The surface that this minibinder covered on its target, an ImpA N-terminal domain-containing protein from Enterobacteriaceae, was formed mostly by helices. It mixed nonpolar side chains, especially leucines, with acidic and basic ones. The binder was a helical chain of 63 residues that met this surface mainly through its second and third helices and the adjoining loops.

Target sequence: MTLNWIQQSVLDTTGGWDNDTQSVPVTAGNDDILALEPEAVALADSEGLDAALNWLQNRPGLTTTRQRWLLRLLMGRIAEQYGKNELAIHLFAELGERAEEVMLSDWEPELLFEVQARHLKLLRLKAGRSEADKVRLNPLMEQLLAGLIAVDPVRASVLCA

Starting binder sequence: SSRIYEEFYELLERLRREGISVLKFFDRAEDFIEEALEAGEISEEEADELFDILVRYMFRYMA

Computed backbone of the complex, before any changes:
Amino acid sequence: MTLNWIQQSVLDTTGGWDNDTQSVPVTAGNDDILALEPEAVALADSEGLDAALNWLQNRPGLTTTRQRWLLRLLMGRIAEQYGKNELAIHLFAELGERAEEVMLSDWEPELLFEVQARHLKLLRLKAGRSEADKVRLNPLMEQLLAGLIAVDPVRASVLCA
Amino acid sequence: SSRIYEEFYELLERLRREGISVLKFFDRAEDFIEEALEAGEISEEEADELFDILVRYMFRYMA
Repeated sequence: MTLNWIQQSVLDTTGGWDNDTQSVPVTAGNDDILALEPEAVALADSEGLDAALNWLQNRPGLTTTRQRWLLRLLMGRIAEQYGKNELAIHLFAELGERAEEVMLSDWEPELLFEVQARHLKLLRLKAGRSEADKVRLNPLMEQLLAGLIAVDPVRASVLCA
Repeated sequence: SSRIYEEFYELLERLRREGISVLKFFDRAEDFIEEALEAGEISEEEADELFDILVRYMFRYMA
């Protein structure tokens, strides 16, 4: 449900910039990256996952760590949607580890929550396929769940149910 | 062993120079990791480490 509610909230903000930017001009390029998602999905539907990821990979003008982080988030969303779970797992793991470098916990906590929740979901699916994987992955899944509870205990308790 | 990690980095460099797509890059490197894991040359923890290296490499050094 509504994995892009932050983008929708930004789009609902009608700040008075004349340059076709939202009310958050410093971050306008970052919002533009996540706004590519409908087009990437349409491309994946028509031409395949490989075409969508290649199209995203070839985006020009990714000059900041935050922009590259957001592009990887979008690639992770698409990889998960089209069943490339191992790719998505390791993308979300990397995104979670690098979140402090882009200060997302202070600025965009909903994106960090999303990354950790998607990571946990995919680890649970992987752990359900093998008892050896379940035992190996359980400490990480518990750590992720604890982090989600610390941020939003109501939504995290639904994940536990 | 350290030889498997050296071979993995050599594979990643070759794939980078080939300029293949993100998905094909990942799939080729995944095959290497899974073959090494099935052959008993690496542990599951080492396989996870190689996957992490793979993802960081793909998005840092691919044109």

All structures and outcomes here were model predictions, and experiments might show different effects on binding. Each round made substitutions in the reference, meaning the best binder up to that point, and compared the variant with it.

Round 1 tried F59Y/A63H, which was predicted to bind worse than the starting design. In the third helix, F59 had rested against the target's R72 and L91. Tyrosine kept R72, added a backbone hydrogen bond to it, and exchanged L91 for E94, L95 and R98. At the binder's C-terminus, H63 only grazed the target, where alanine had made no lasting contact. These contacts did not explain the decline, and the pair was dropped.

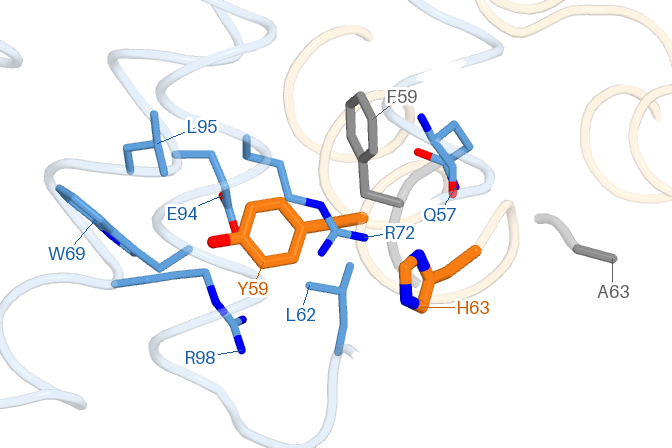
F59Y/A63H near target Q57, R72, E94, L95 and R98, with old side chains in gray, new ones in orange and target residues in blue. Each close-up shows one of several predicted models, with close polar atoms joined by dashes; the text goes by what most predictions agree on, which may be fewer bonds.

Round 2 introduced V22T/D48S, and predicted affinity was lower. In the second helix, threonine gave up valine's contact with target Q57 to lie against L53 and hydrogen-bond to N54. In the third, serine lost the salt bridge from D48 to target R136. The binder's D52 also lost its hydrogen bond to target H90. The new polar contacts may not have repaid those losses, though the two substitutions could not be judged separately.

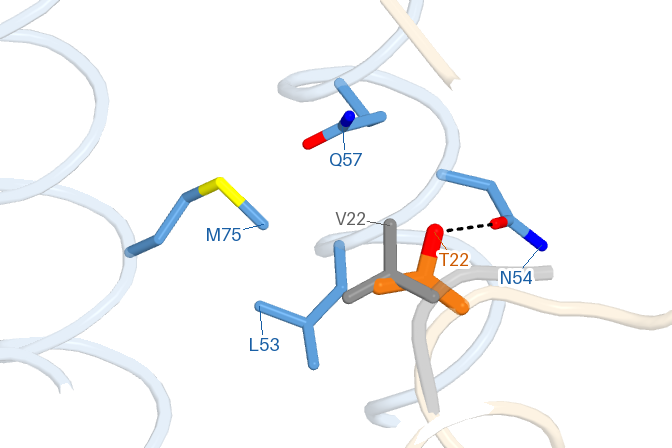
V22T with target L53, N54, Q57 and M75.

In round 3, F51N scored below the reference in predicted binding. The ring of F51, in the third helix, had lain against target H90, and the asparagine variant could not be placed reliably on the target. A small polar amide was probably a poor replacement for a broad nonpolar surface against the histidine ring.

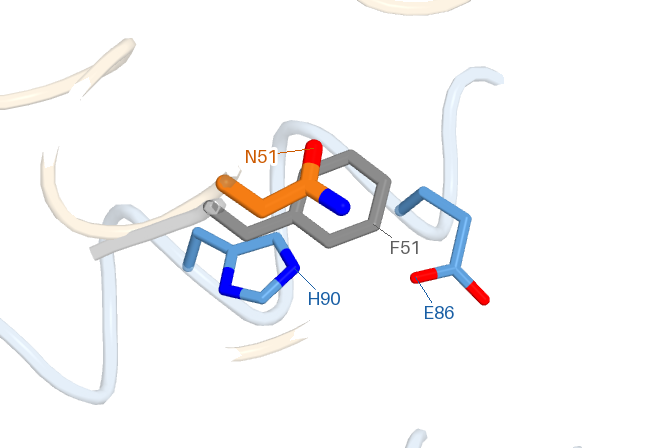
F51N beside target E86 and H90.

Round 4 made E44G/F59W, which was predicted to bind better and became the reference. Glycine removed a salt bridge to target R136, but also an acidic group close to target D133. Tryptophan lay against target R72, E94, L95 and R98 and made a backbone hydrogen bond to R72, while the binder's tail gained backbone hydrogen bonds to Q57 and R72.

A large indole can cover the long stems of arginines, which may have helped. Yet tyrosine had reached the same residues in round 1, so contacts alone did not distinguish the rings, and each had come with a second substitution.

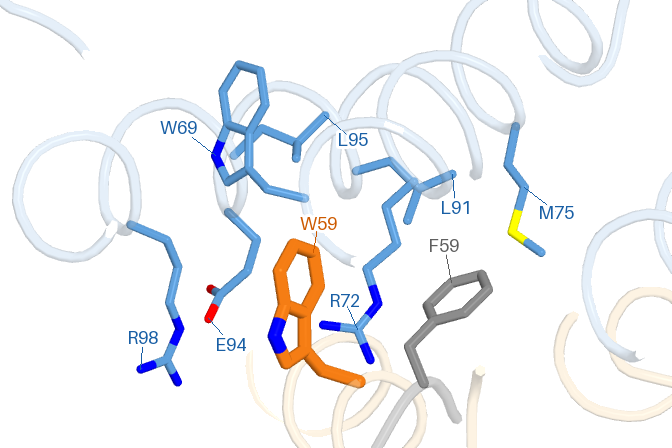
F59W among target W69, R72, L91, E94, L95 and R98.

With L23R/E30R in round 5, predicted affinity was far lower, and no dependable bound arrangement emerged. Both positions lay in the second helix. L23 had nestled against target L49, D50, L53 and K84, and E30 had formed a salt bridge with K84 in this reference. Arginines would put charge into a partly nonpolar site and bring positive groups toward that lysine, either of which could have been costly.

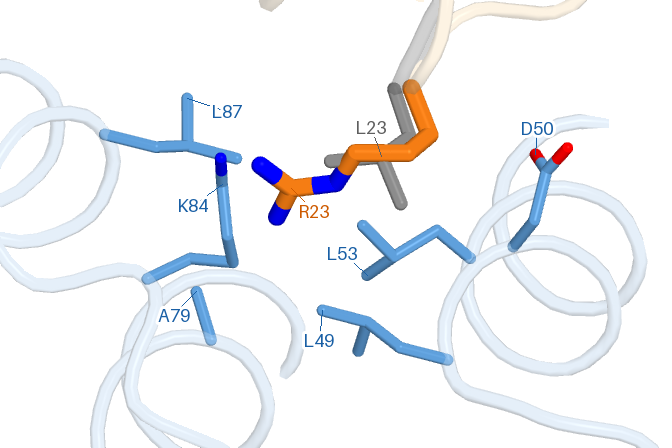
L23R, laid onto the earlier design's pose, near target L49, D50, L53, K84 and L87.

Round 6 tested E30L alone, and it was predicted to bind far worse. Leucine could not pair with target K84 as glutamate had, and the position of the binder was again uncertain. Position 30 was therefore sensitive in its own right, so the previous result could not simply be blamed on L23R.

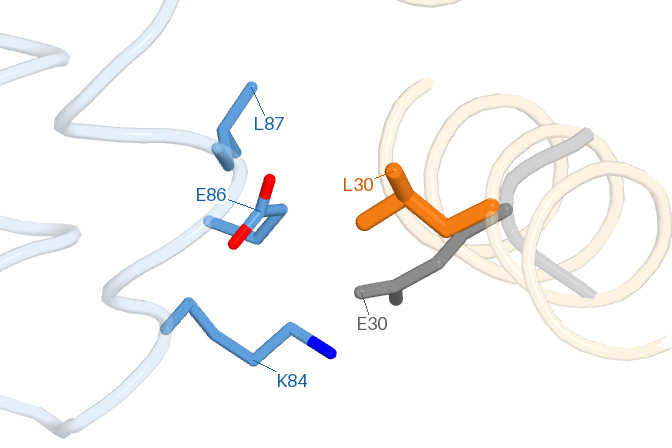
E30L, laid onto the earlier design's pose, with target K84, E86 and L87.

S21T, in round 7, scored above the reference in predicted binding and was carried forward. In the loop before the second helix, S21 had hydrogen-bonded to target D50. Threonine preserved that bond and also fitted against D50 and N54, while the neighboring V22 gained contact with target L53. The binder's tail lost backbone hydrogen bonds to Q57, but adding a methyl group while keeping the hydroxyl apparently gave a closer fit overall.

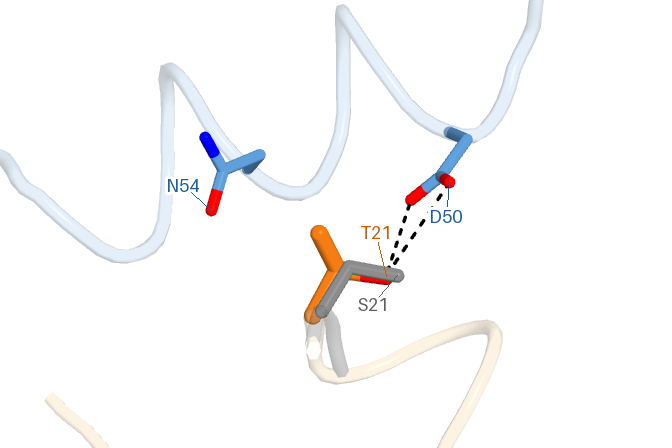
S21T beside target D50 and N54.

Round 8 brought V22F/R56K, for which predicted affinity was higher, and both substitutions entered the reference. Valine had touched target L53 and Q57. Phenylalanine kept contact with Q57 and extended to R72, M75 and L87, a largely nonpolar patch suited to an aromatic ring. In the third helix, lysine retained arginine's salt bridges to target E94 and E97 and also lay against E94. The longer reach at position 22 was a plausible source of the gain, but neither substitution was tested alone.

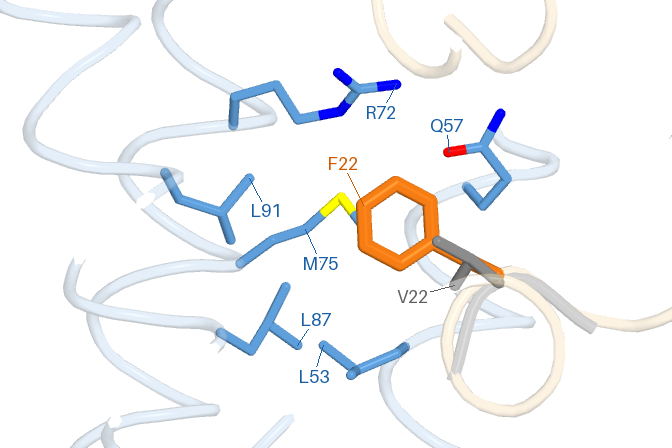
V22F among target L53, Q57, R72, M75, L87 and L91.

Round 9 applied E30L to this new reference, and the variant was predicted to bind far worse. Here E30 had no salt bridge to K84 and instead sat against target E86, another acid. Leucine removed that apparent repulsion but hardly reached E86, and the binder's F51 lost contact with it too. A lost salt bridge thus could not account for both E30L results, and the contacts left the importance of this glutamate unexplained.

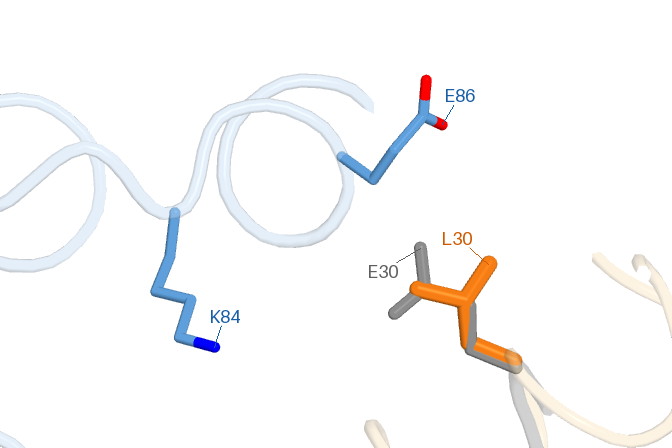
E30L with target K84 and E86.

E34F, in round 10, left predicted affinity about the same. Farther along the second helix, E34 had made no persistent contact with the target, whereas phenylalanine reached target E86. Laying a ring against a charged residue at the edge of the interface seemed to add little, and the reference was kept.

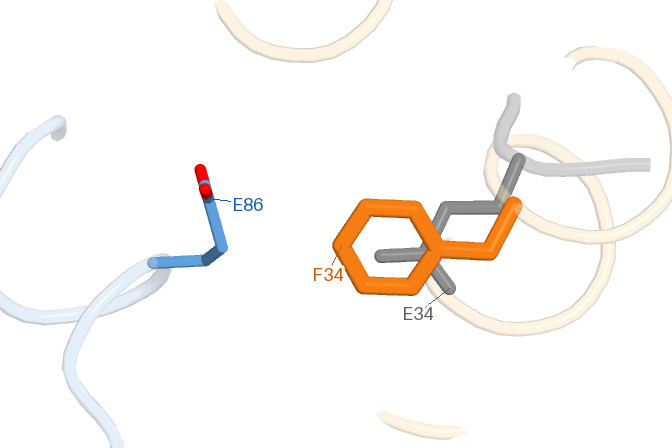
E34F beside target E86.

In round 11, L37E scored about level with the reference in predicted binding and was not adopted. Neither leucine nor glutamate at this second-helix position engaged the target, which probably explained why such different side chains were interchangeable. Elsewhere, the binder's W59 picked up contact with target R68, to no evident benefit.

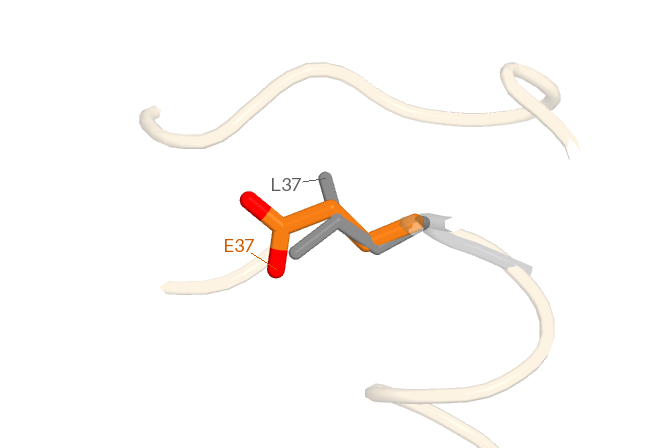
L37E, with no target residue close enough to be drawn.

Round 12 combined F26K/W59K, and predicted affinity was far lower. F26, in the second helix, had covered target E86 and L87, while W59 lay against target W69, R72 and R98. The model found no convincing placement for the variant. Lysines would remove both aromatic surfaces and put a positive charge among the arginines around position 59, although the share of each substitution remained unknown.

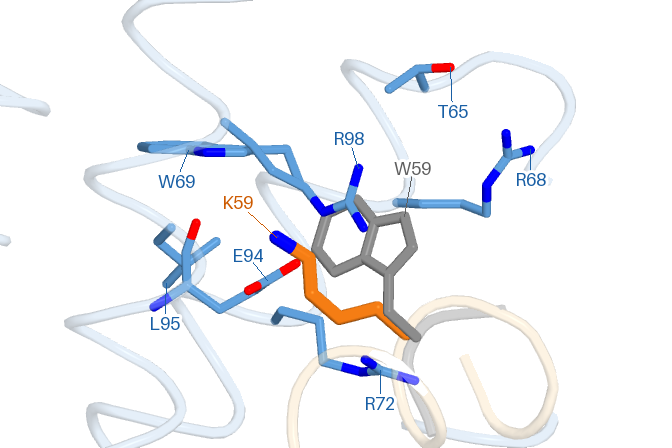
W59K, laid onto the earlier design's pose, near target R68, W69, R72, E94 and R98.

Round 13 paired E34F/F51L, which was predicted to bind about as well as the reference and was not retained. F34 again reached target E86, and L51 maintained phenylalanine's contacts with target E86 and H90. Since E34F alone had made little difference, leucine appeared adequate at position 51 in this setting. Set beside F51N, this suggested that nonpolar bulk mattered more than aromaticity.

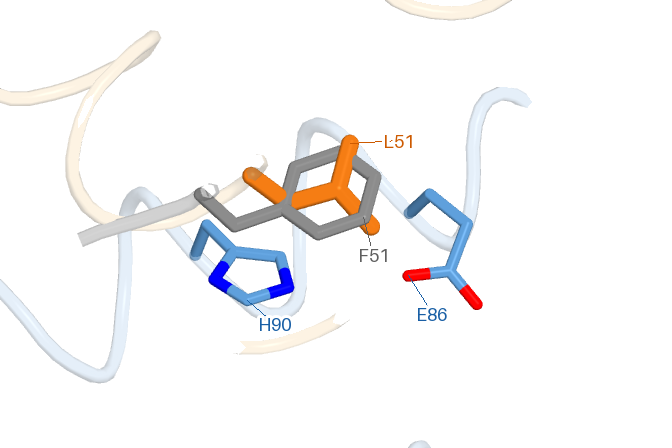
F51L against target E86 and H90.

F22M/F26L, in round 14, scored far below the reference in predicted binding. Methionine still touched target Q57 and M75 but lost R72 and L87, while leucine kept L87 and lost E86. The binder's W59 also lost contact with target W69. Both replacements were hydrophobic, so the size and flat shape of at least one of these rings probably mattered as well.

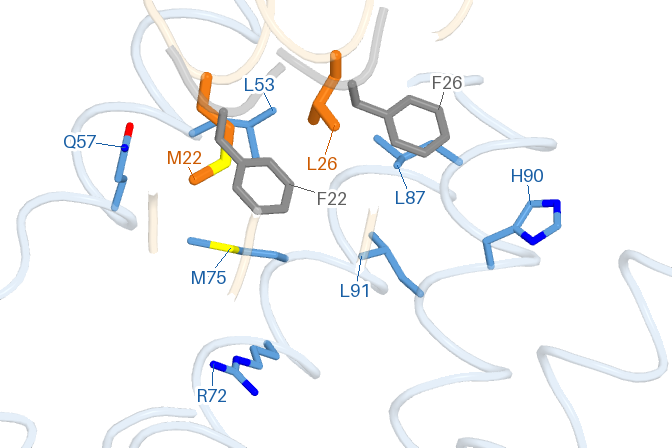
F22M/F26L with target Q57, R72, M75, L87 and H90.

Round 15 tried F51L/Y57F, and the variant was predicted to bind worse. This time L51 touched target H90 but lost phenylalanine's contact with E86. Position 57 of the binder, also in the third helix, had no regular target contact with either ring. Because F51L had been tolerated alongside E34F, the cost may have come from an indirect effect of losing the tyrosine hydroxyl, or from leucine fitting less well without F34.

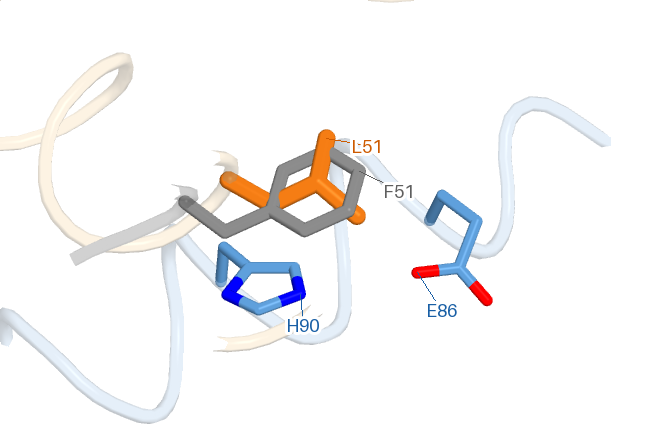
F51L with target E86 and H90.

With E45R in round 16, predicted affinity was essentially unchanged, and the reference stood. In this reference, E45 of the third helix only brushed target R136, and arginine did the same. Reversing a charge near an arginine might look risky, but these side chains were probably too loosely associated for it to matter.

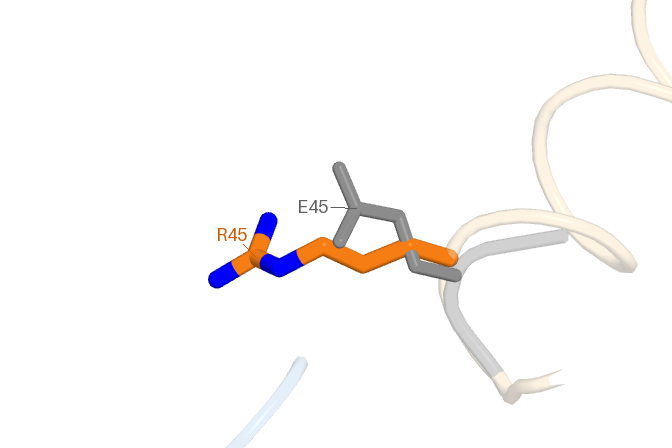
E45R, with no target residue near enough to be shown.

Round 17 introduced D27L, which was predicted to bind comparably to the reference and was not taken forward. In the second helix, aspartate had formed a salt bridge with target K84, and leucine rested against the same lysine instead. Because lysine offers a hydrocarbon stem as well as a charged tip, one kind of contact may have made up for the other.

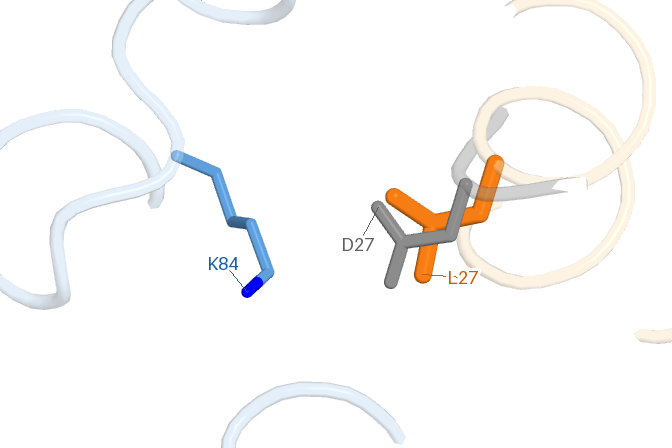
D27L beside target K84.

Round 18 made E45Y/V55H, and predicted affinity was far lower. Tyrosine settled against target R136, which glutamate had only skimmed. V55, in the third helix, had fitted against target H90 and E94. Histidine lost H90 and hydrogen-bonded to E97, while the binder's K56 lost its salt bridges to E94 and E97. Position 45 had already tolerated arginine, so disruption by the larger, polar histidine seemed the likelier cause, though it was not isolated.

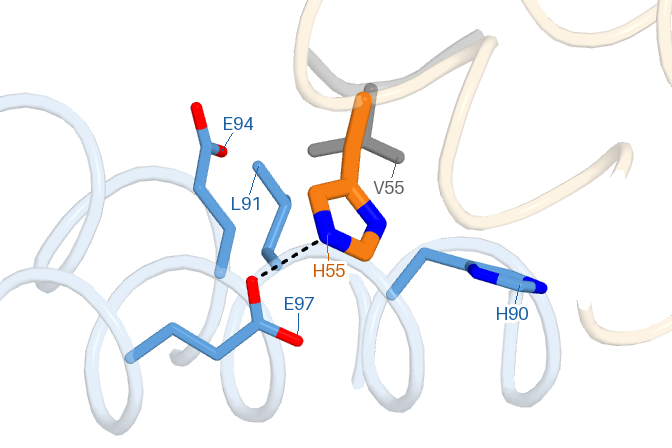
V55H among target H90, L91, E94 and E97.

The best design overall was the reference established in round 8, carrying S21T/V22F/E44G/R56K/F59W. It was predicted to bind far better than the starting design, and its interface was modelled with confidence.

Final binder sequence: SSRIYEEFYELLERLRREGITFLKFFDRAEDFIEEALEAGEISGEEADELFDILVKYMWRYMA

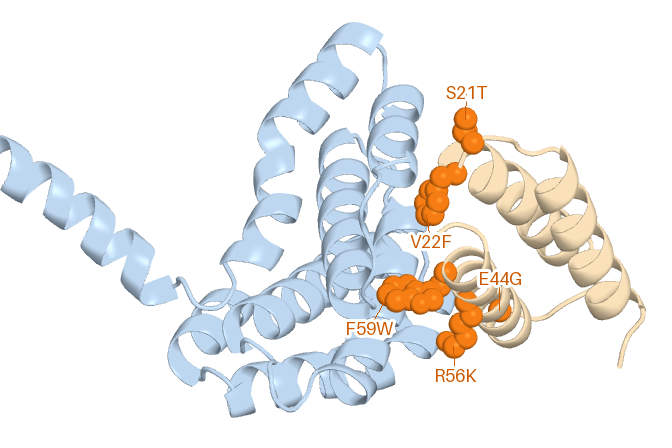
The final complex, with the target in pale blue, the binder in pale orange and the side chains that differ from the start as orange spheres.

Taken together, the predictions favored a binder with large nonpolar side chains at the heart of the interface. F22 reached target M75 and L87, L23 covered L49 and L53, F26 lay over E86 and L87, and W59 sat among W69, R72 and R98. Much of the support for these came from paired substitutions. Against target H90, the preference was for a sizable hydrophobe at binder position 51 and probably a compact one, valine, at 55.

Around that core, the predictions favored threonine at 21 to hydrogen-bond with target D50, and glutamate at 30 despite its unclear role. The best design also paired K56 with target E94 and E97, and D48 with target R136. Positions 27, 34, 37 and 45 each accepted a very different side chain without a predicted gain. The changes to avoid, by these predictions, were putting positive charges in place of core hydrophobes, replacing both rings at 22 and 26, placing polar residues at 51 or probably 55, and giving up E30.